# Editing a minibinder against a Lactobacillaceae toxin

The target is a toxin from Lactobacillaceae, possibly a single domain of it.

Target sequence: MGWGREAEVKQVIALVKSNREKWRMSHRRKNMAAMVTLGIDRDEILNEIYAKITWLDYVSGPENDNHTPPIPGPIWVFGLNLEDVECYLKFQIKNENIIFWISVHPAEHALVYPYKR

Starting binder: MNLENFTEEEIKEMGYQSAEDFIEFVSDLPASNERKKKLLKLYKKYFKKLYGMEPSKKIEEFIKKLD

Backbone model:
């Protein structure tokens, strides 16, 4: 059960990190507010994610998009302390390995990390 | 204010956002309704280029709201 998913999580985070130049972040209101709350800009947030994120930070996914029409690409959820604040991180992998960060903001509820002890 | 304040890369990125998130973004811009409509039309163009399909009808509905 966790065997195939654990390997998949390791593979996806490796893919995400090897495509740093293809990271894009949504301009949604919550993300913009998060930059103010954390006291850092977009580049600083993404650099901190890049420096810190590992497969152990996995929360959930992959999931398909629920919009109408559905936007292609798997959606993954991770959690990570940014500026000492636990943050909810959600990205969708697009064509050409574009990593689109849909959510980068403080978590509203404690996150559960299946692979952390 | 507006289209001239966006880099070429930022304009291309418009199509990656969901319709709901893009409408939220446009709603918050300090821009005229004419400029907001131009952005929504560009979004439709880039969304279709990226995914080969039309975005949510919410985009057209929002354009009509700005008239």
């Amino acid at each position: 059960m966790g065997w195939g998913r654990e390997a998949e999580v390791k593979q996806v985070i490796a893919l995400v990190k090897s495509n740093r130049e293809k990271w894009r972040m949504s301009h949604r209101r919550k993300n913009m507010a998060a930059m103010v709350t954390l006291g850092i800009d977009r580049d600083e947030i993404l650099n901190e994610i890049y420096a810190k994120i590992t497969w152990l930070d996995y929360v959930s996914g992959p999931e398909n998009d629920n919009h109408t029409p559905p936007i292609p690409g798997p959606i993954w959820v991770f959690g990570l302390n940014l500026e000492d604040v636990e943050c909810y991180l959600k990205f969708q992998i697009k064509n050409e390995n574009i990593i689109f960060w849909i959510s980068v903001h403080p978590a509203e509820h404690a996150l559960v990390y299946p692979y952390k002890r | 204010m507006n289209l001239e304040n966006f880099t070429e890369e930022e304009i291309k990125e418009m199509g990656y956002q969901s319709a709901e998130d893009f409408i939220e973004f446009v709603s918050d811009l300090p821009a005229s309704n004419e400029r907001k409509k131009k952005l929504l039309k560009l979004y439709k163009k880039y969304f279709k280029k990226l995914y080969g399909m039309e975005p949510s009808k919410k985009i057209e509905e929002f354009i009509k709201k700005l008239d």

All structures and binding effects described here are computed, and none has been measured.

## Aspartate 21 to glutamate

The first step changes the binder's aspartate 21 to glutamate. Asp21, in helix 2, packs against target Arg28 and forms a salt bridge with it. The edit is expected to hurt, so the starting binder remains the working design. Glu21 only grazes target Ser26, Arg28, Phe100 and Ile102. Its extra methylene probably carries the charge past the position that suits Arg28.

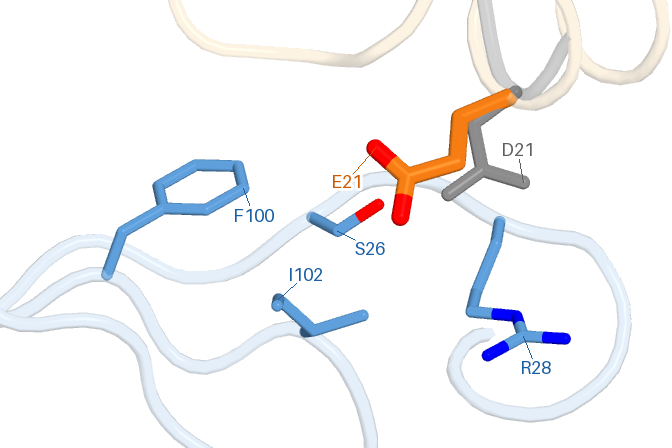
Aspartate 21 to glutamate near target Ser26, Arg28, Phe100 and Ile102, with the old side chain gray, the new one orange and target residues blue. Dashes in these pictures mark polar contacts in a single prediction; some don't hold up in repeat predictions, and the text doesn't count them.

## Methionine 53 to phenylalanine and isoleucine 59 to valine

This step pairs methionine 53 to phenylalanine with isoleucine 59 to valine. The binder's Met53 lies in a loop against target Pro69, while Ile59, in helix 4, makes no lasting target contact. The variant is predicted to bind more tightly and becomes the working design. Phe53 reaches both Pro69 and Pro72 of the target, and Val59 stays out of the interface. Aromatic rings pack well against prolines, a plausible source of the gain, although this step cannot separate the two edits.

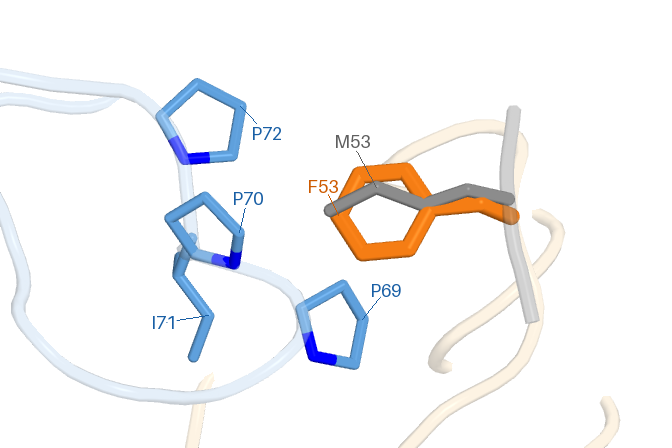
Methionine 53 to phenylalanine beside target Pro69, Pro70, Ile71 and Pro72.

## Glutamate 13 to lysine and glutamate 24 to alanine

Two binder acids change together, glutamate 13 to lysine and glutamate 24 to alanine. Glu13, in helix 1, forms a salt bridge with target Arg24. Glu24, in helix 2, forms one with target Arg29 and also hydrogen-bonds to its backbone. The predicted effect is strongly negative, and both edits are dropped. No reliable binding arrangement emerges. Removing both acids and placing a positive charge near an arginine probably undermines the charge pairing, but each edit's share is unknown.

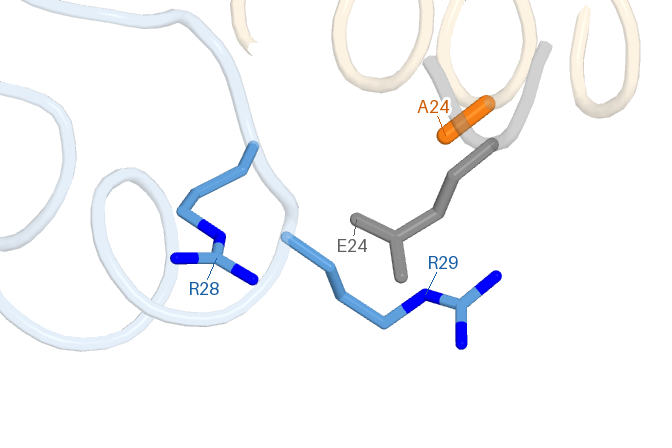
Glutamate 24 to alanine, overlaid on the working design's pose, with target Arg28 and Arg29.

## Tyrosine 16 to leucine and phenylalanine 25 to glutamine

The edits are tyrosine 16 to leucine in helix 1 and phenylalanine 25 to glutamine in helix 2. The binder's Tyr16 rests on target Lys94, Ile98 and Phe100, and its Phe25 on target His27. The variant is far inferior by the score and is discarded. It cannot be placed on the target with confidence. Leucine offers less surface than tyrosine and glutamine is polar, so either could disrupt the packing.

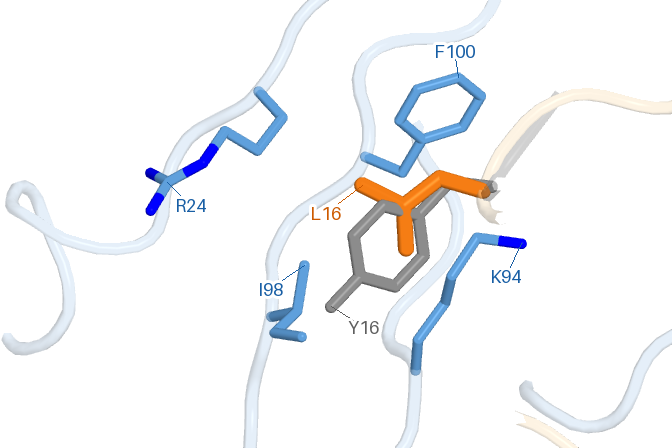
Tyrosine 16 to leucine with target Arg24, Lys94, Ile98 and Phe100.

## Proline 55 to tyrosine

Next comes proline 55 to tyrosine, at a binder loop residue that only brushes target Pro69. Binding is predicted to be weaker, and proline stays. Tyr55 finds no stable contact with the target. The loop may depend on proline's rigidity, though the contacts do not establish this.

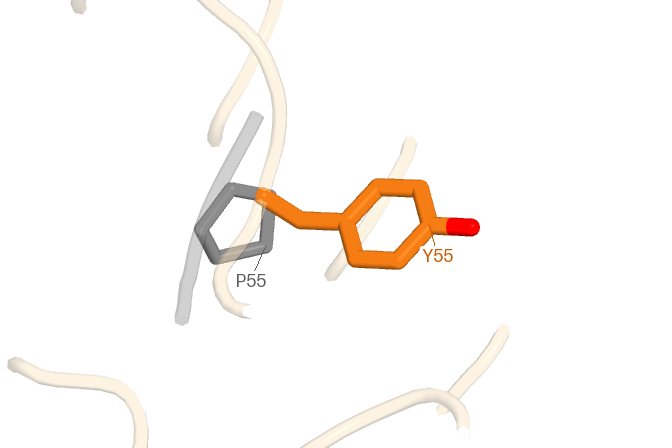
Proline 55 to tyrosine, with no target residue near enough to draw.

## Aspartate 28 to tyrosine and phenylalanine 53 to lysine

This step combines aspartate 28 to tyrosine with phenylalanine 53 to lysine. The binder's Asp28, in helix 2, forms a salt bridge with target Arg29, and Phe53 covers target Pro69 and Pro72. The pair is expected to hurt greatly and is not kept. The modelled binding position becomes uncertain. Either the lost salt bridge or the charge introduced beside a nonpolar patch could be responsible.

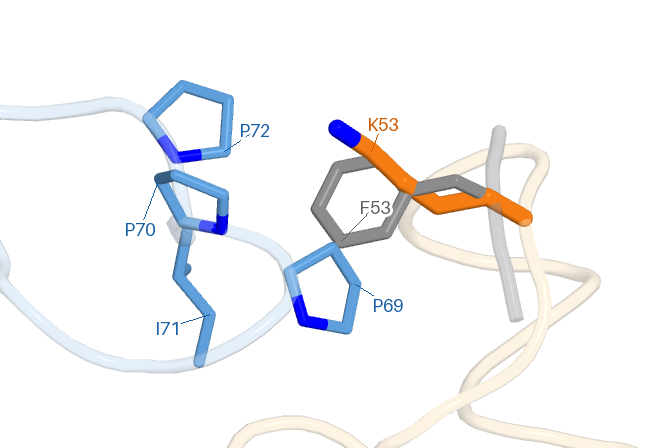
Phenylalanine 53 to lysine beside target Pro69, Pro70, Ile71 and Pro72.

## Methionine 14 to phenylalanine

In binder helix 1, the edit is methionine 14 to phenylalanine. Met14 packs against target His27. The predicted effect is positive, and Phe14 joins the working design. The ring itself only skims His27, but the binder gains hydrogen bonds from the Tyr16 backbone to target Lys94 and from Gln17 to His27. The benefit may therefore be indirect, with the ring helping to seat its neighbours.

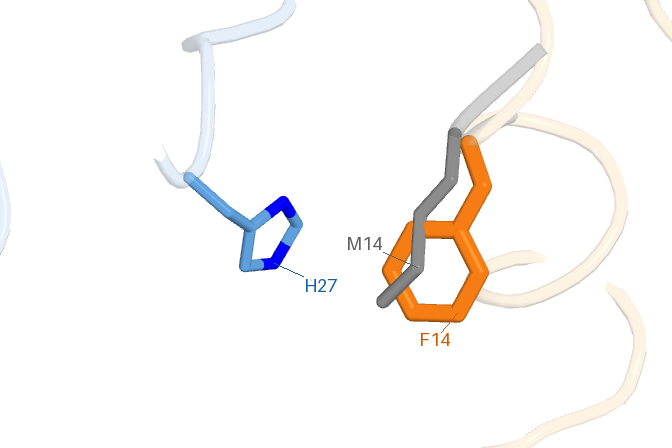
Methionine 14 to phenylalanine next to target His27.

## Glutamine 17 to methionine

The loop after binder helix 1 receives glutamine 17 to methionine. Gln17 hydrogen-bonds to the side chain and backbone of target His27 and packs on target Phe100. The variant is superior by the score and becomes the working design. Met17 lies against target Ser26, His27, Arg28 and Phe100. The hydrogen bonds at position 17 disappear, as does the one from the binder's Tyr16 backbone to target Lys94. Broader packing by a flexible, nonpolar side chain appears to outweigh these losses.

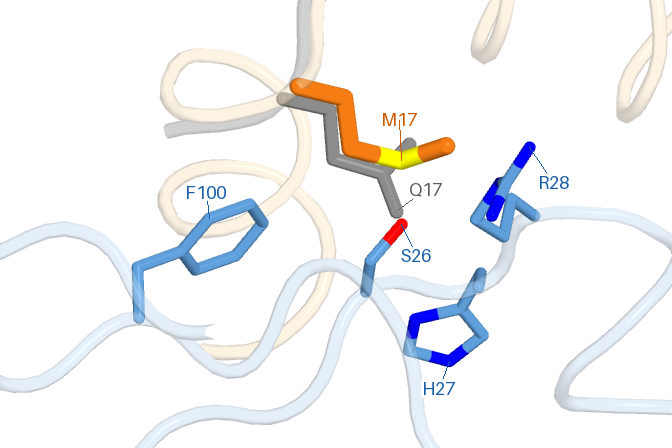
Glutamine 17 to methionine among target Ser26, His27, Arg28 and Phe100.

## Glutamate 13 to aspartate

Changing glutamate 13 to aspartate shortens a binder acid that now forms salt bridges with target Arg24 and Arg42. Predicted binding is essentially unchanged, and Glu13 is retained. Asp13 keeps the packing and salt bridge with Arg24 but no longer pairs with Arg42, suggesting that Arg42 contributes little.

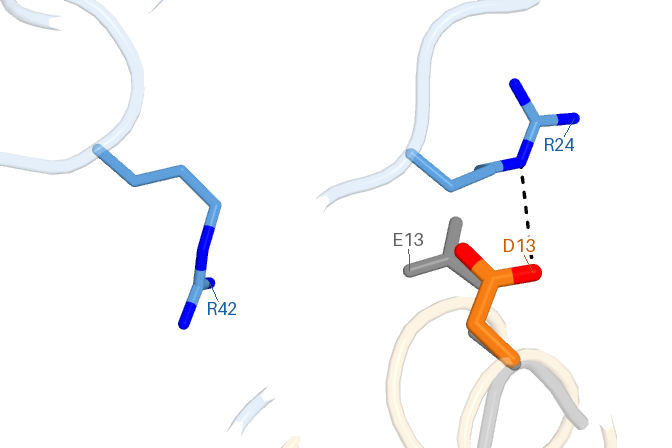
Glutamate 13 to aspartate with target Arg24 and Arg42.

## Arginine 35 to glutamine

The edit arginine 35 to glutamine falls in binder helix 3, at a residue with no persistent target contact. The predicted effect is neutral, and the edit is not carried forward. Gln35 also stays clear of the target, which probably explains the tolerance.

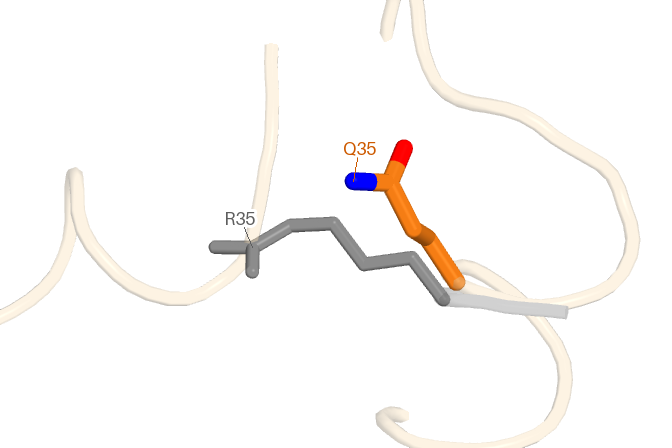
Arginine 35 to glutamine, with no target residue within drawing range.

## Glutamate 24 to arginine

Here glutamate 24 to arginine reverses the charge of the binder residue that packs against target Arg29 and holds it by a salt bridge and a backbone hydrogen bond. The variant is predicted to bind much more weakly and is set aside. The new arginine makes no stable target contact, and added packing of binder Glu13 on target His27 does not compensate. Losing the acid's bonds, probably compounded by repulsion from Arg29, is the likely cause.

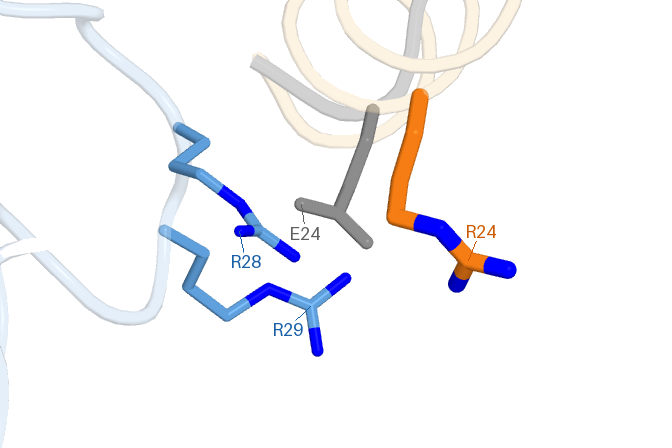
Glutamate 24 to arginine near target Arg28 and Arg29.

## Phenylalanine 14 to tyrosine

The edit phenylalanine 14 to tyrosine adds a hydroxyl to a binder ring that, in the current working design, packs on target His27. It is expected to hurt, so Phe14 stays. Tyr14 still packs on His27, and the contacts leave the decline unexplained. The hydroxyl may be awkward to accommodate where both methionine and phenylalanine are nonpolar.

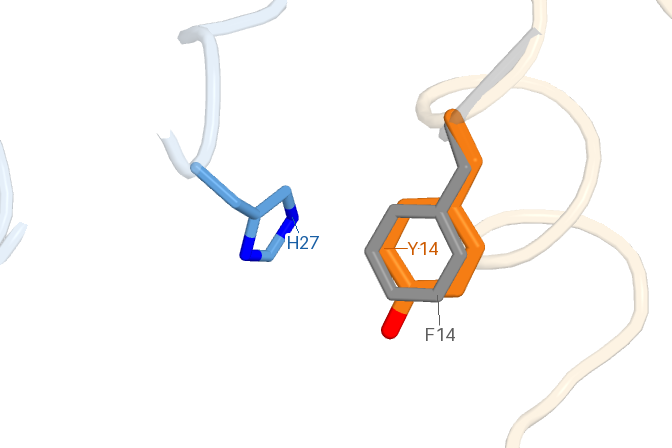
Phenylalanine 14 to tyrosine next to target His27.

## Lysine 38 to glutamate

In binder helix 3, lysine 38 to glutamate reverses a charge that has no regular contact with the target. The variant is about level by the score, and the working design stands. Glu38 does not engage the target either, so extra negative charge seems to offer little without a partner.

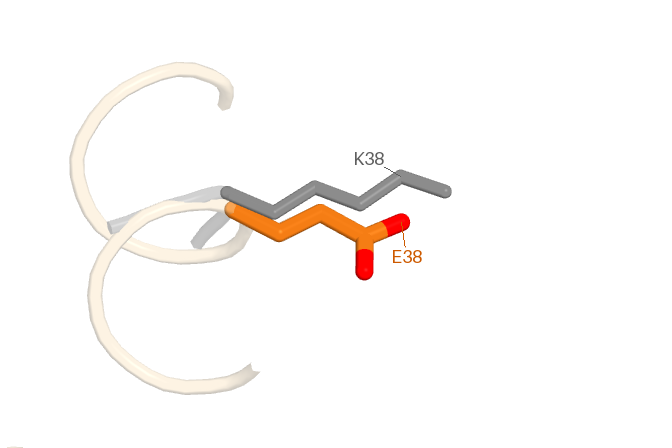
Lysine 38 to glutamate, with no target residue close enough to show.

## Serine 56 to aspartate

The binder's serine 56 to aspartate alters a loop residue in light contact with target Thr68 and Pro69. The edit is expected to make little difference and is not adopted. Asp56 packs on Thr68 but forms no salt bridge, and this peripheral contact apparently adds little.

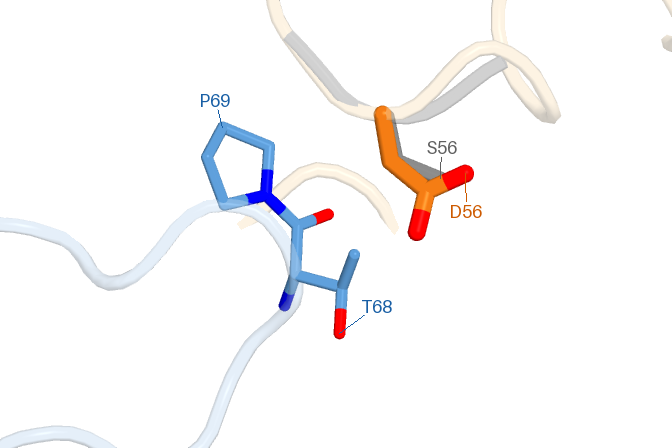
Serine 56 to aspartate near target Thr68 and Pro69.

## Phenylalanine 53 to alanine

With phenylalanine 53 to alanine, the binder gives up the ring that lies on target Pro69 and Pro72. The variant is inferior by the score, and Phe53 remains. Ala53 loses steady contact with the target, although binder Phe47 picks up packing on Pro69. This single edit supports the inference that the proline patch favors a large nonpolar side chain.

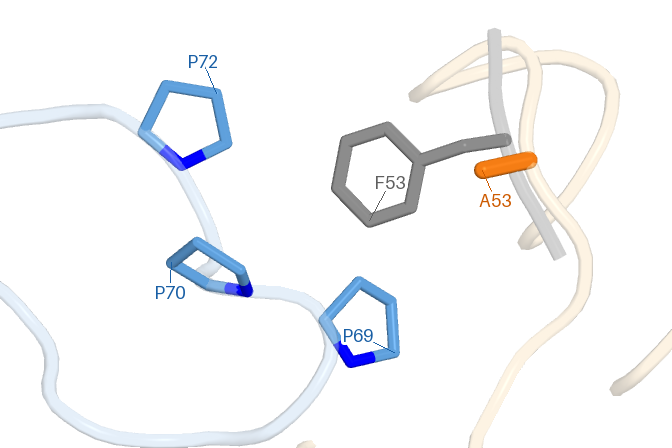
Phenylalanine 53 to alanine beside target Pro69, Pro70 and Pro72.

## Glutamate 13 to aspartate and lysine 38 to glutamate

This step joins glutamate 13 to aspartate with lysine 38 to glutamate. The binder's Glu13 pairs with target Arg24 and Arg42, whereas Lys38 has no steady partner on the target. Predicted binding hardly moves, and neither edit is kept. Asp13 again holds Arg24 without Arg42, and Glu38 stays off the interface, matching their separate behaviour.

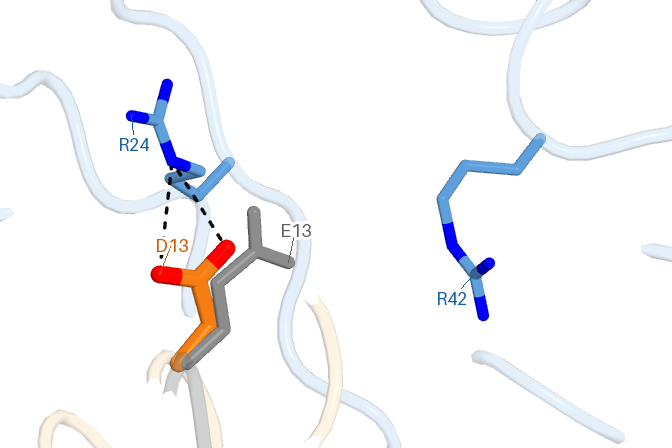
Glutamate 13 to aspartate, from the paired edit, with target Arg24 and Arg42.

## Methionine 17 to phenylalanine

The edit methionine 17 to phenylalanine places a ring where the binder meets target Ser26, His27, Arg28 and Phe100. The predicted effect is sharply negative, and Met17 is retained. Phe17 keeps the other contacts but loses Arg28, and binder Phe14 no longer packs on His27. A rigid, bulky ring probably fits poorly in a space that accepts the slimmer glutamine and methionine.

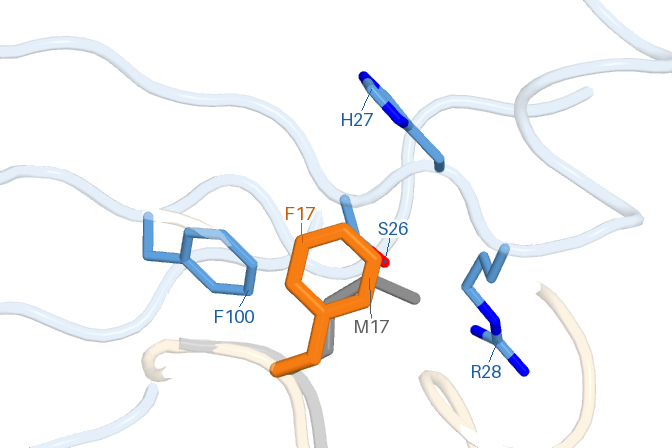
Methionine 17 to phenylalanine among target Ser26, His27, Arg28 and Phe100.

## Glutamate 9 to aspartate and glutamate 24 to lysine

The edits are glutamate 9 to aspartate and glutamate 24 to lysine. The binder's Glu9, in helix 1, only grazes target Arg24, while its Glu24 forms the salt bridge and backbone hydrogen bond with target Arg29. Much weaker binding is predicted, and the pair is dropped. No dependable arrangement of the complex is found. Lys24 is the likelier cause, given the result for arginine at that position, but a contribution from Asp9 cannot be excluded.

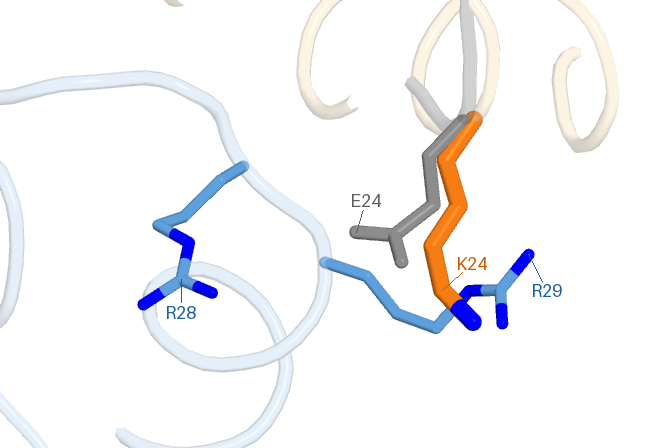
Glutamate 24 to lysine, overlaid on the working design's pose, with target Arg28 and Arg29.

## Phenylalanine 25 to lysine

In binder helix 2, phenylalanine 25 to lysine replaces a ring that packs on target His27. This edit is expected to hurt severely and is not kept. The variant has no confidently modelled position on the target. Together with the earlier variant carrying Gln25, this suggests that the site needs a nonpolar side chain, whether to cover His27 or to support the binder's fold.

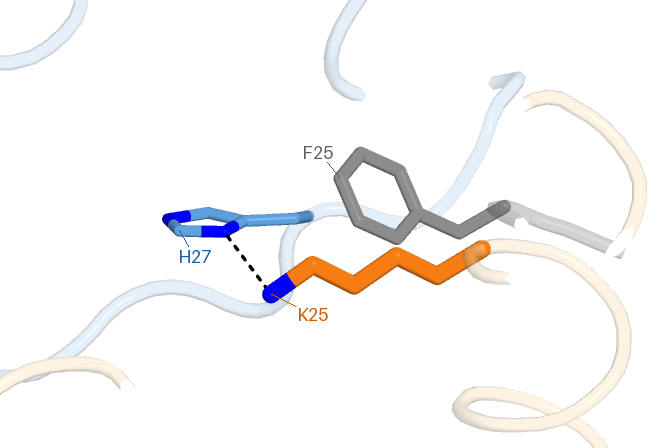
Phenylalanine 25 to lysine next to target His27.

## The final design and what the target favors

The best design carries methionine 14 to phenylalanine, glutamine 17 to methionine, methionine 53 to phenylalanine and isoleucine 59 to valine. It is predicted to bind much more tightly than the starting binder, with a confidently modelled interface.

Final binder: MNLENFTEEEIKEFGYMSAEDFIEFVSDLPASNERKKKLLKLYKKYFKKLYGFEPSKKVEEFIKKLD

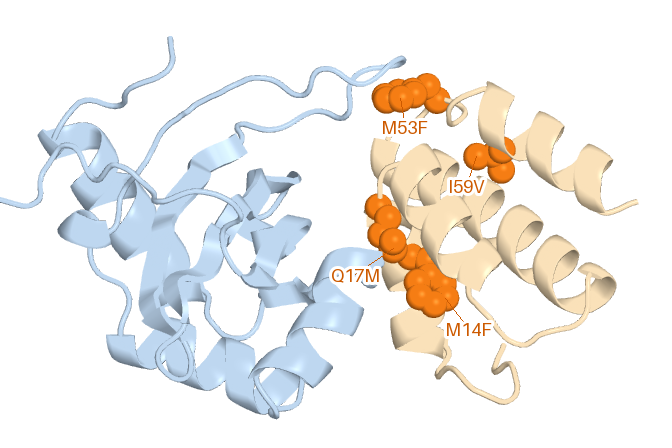
The final complex, with the target pale blue, the binder pale orange and side chains that differ from the start as orange spheres.

The predictions favor binder acids placed against the target's arginines. Glu24, supported by Asp28, engages target Arg29, and every variant that replaces Glu24 fares far worse. Target Arg28 prefers aspartate to glutamate at binder position 21, whereas target Arg24 accepts either acid at position 13.

They also favor nonpolar packing around target His27, from phenylalanine at binder positions 14 and 25 and a flexible methionine at 17. On the target's proline-rich loop, binder Phe53 covers Pro69 and Pro72, while Phe47 and Tyr51 meet Ile71. Binder Tyr16 rests on target Lys94, Ile98 and Phe100, though its contribution, like those of Asp28, Phe47 and Tyr51, is not isolated.

The edits to avoid, by these predictions, are a positive charge at binder position 24, lysine at 25, phenylalanine at 17, tyrosine at 14 or 55, and a small side chain at 53. The charge changes tried at positions 35, 38 and 56 are expected to make little difference.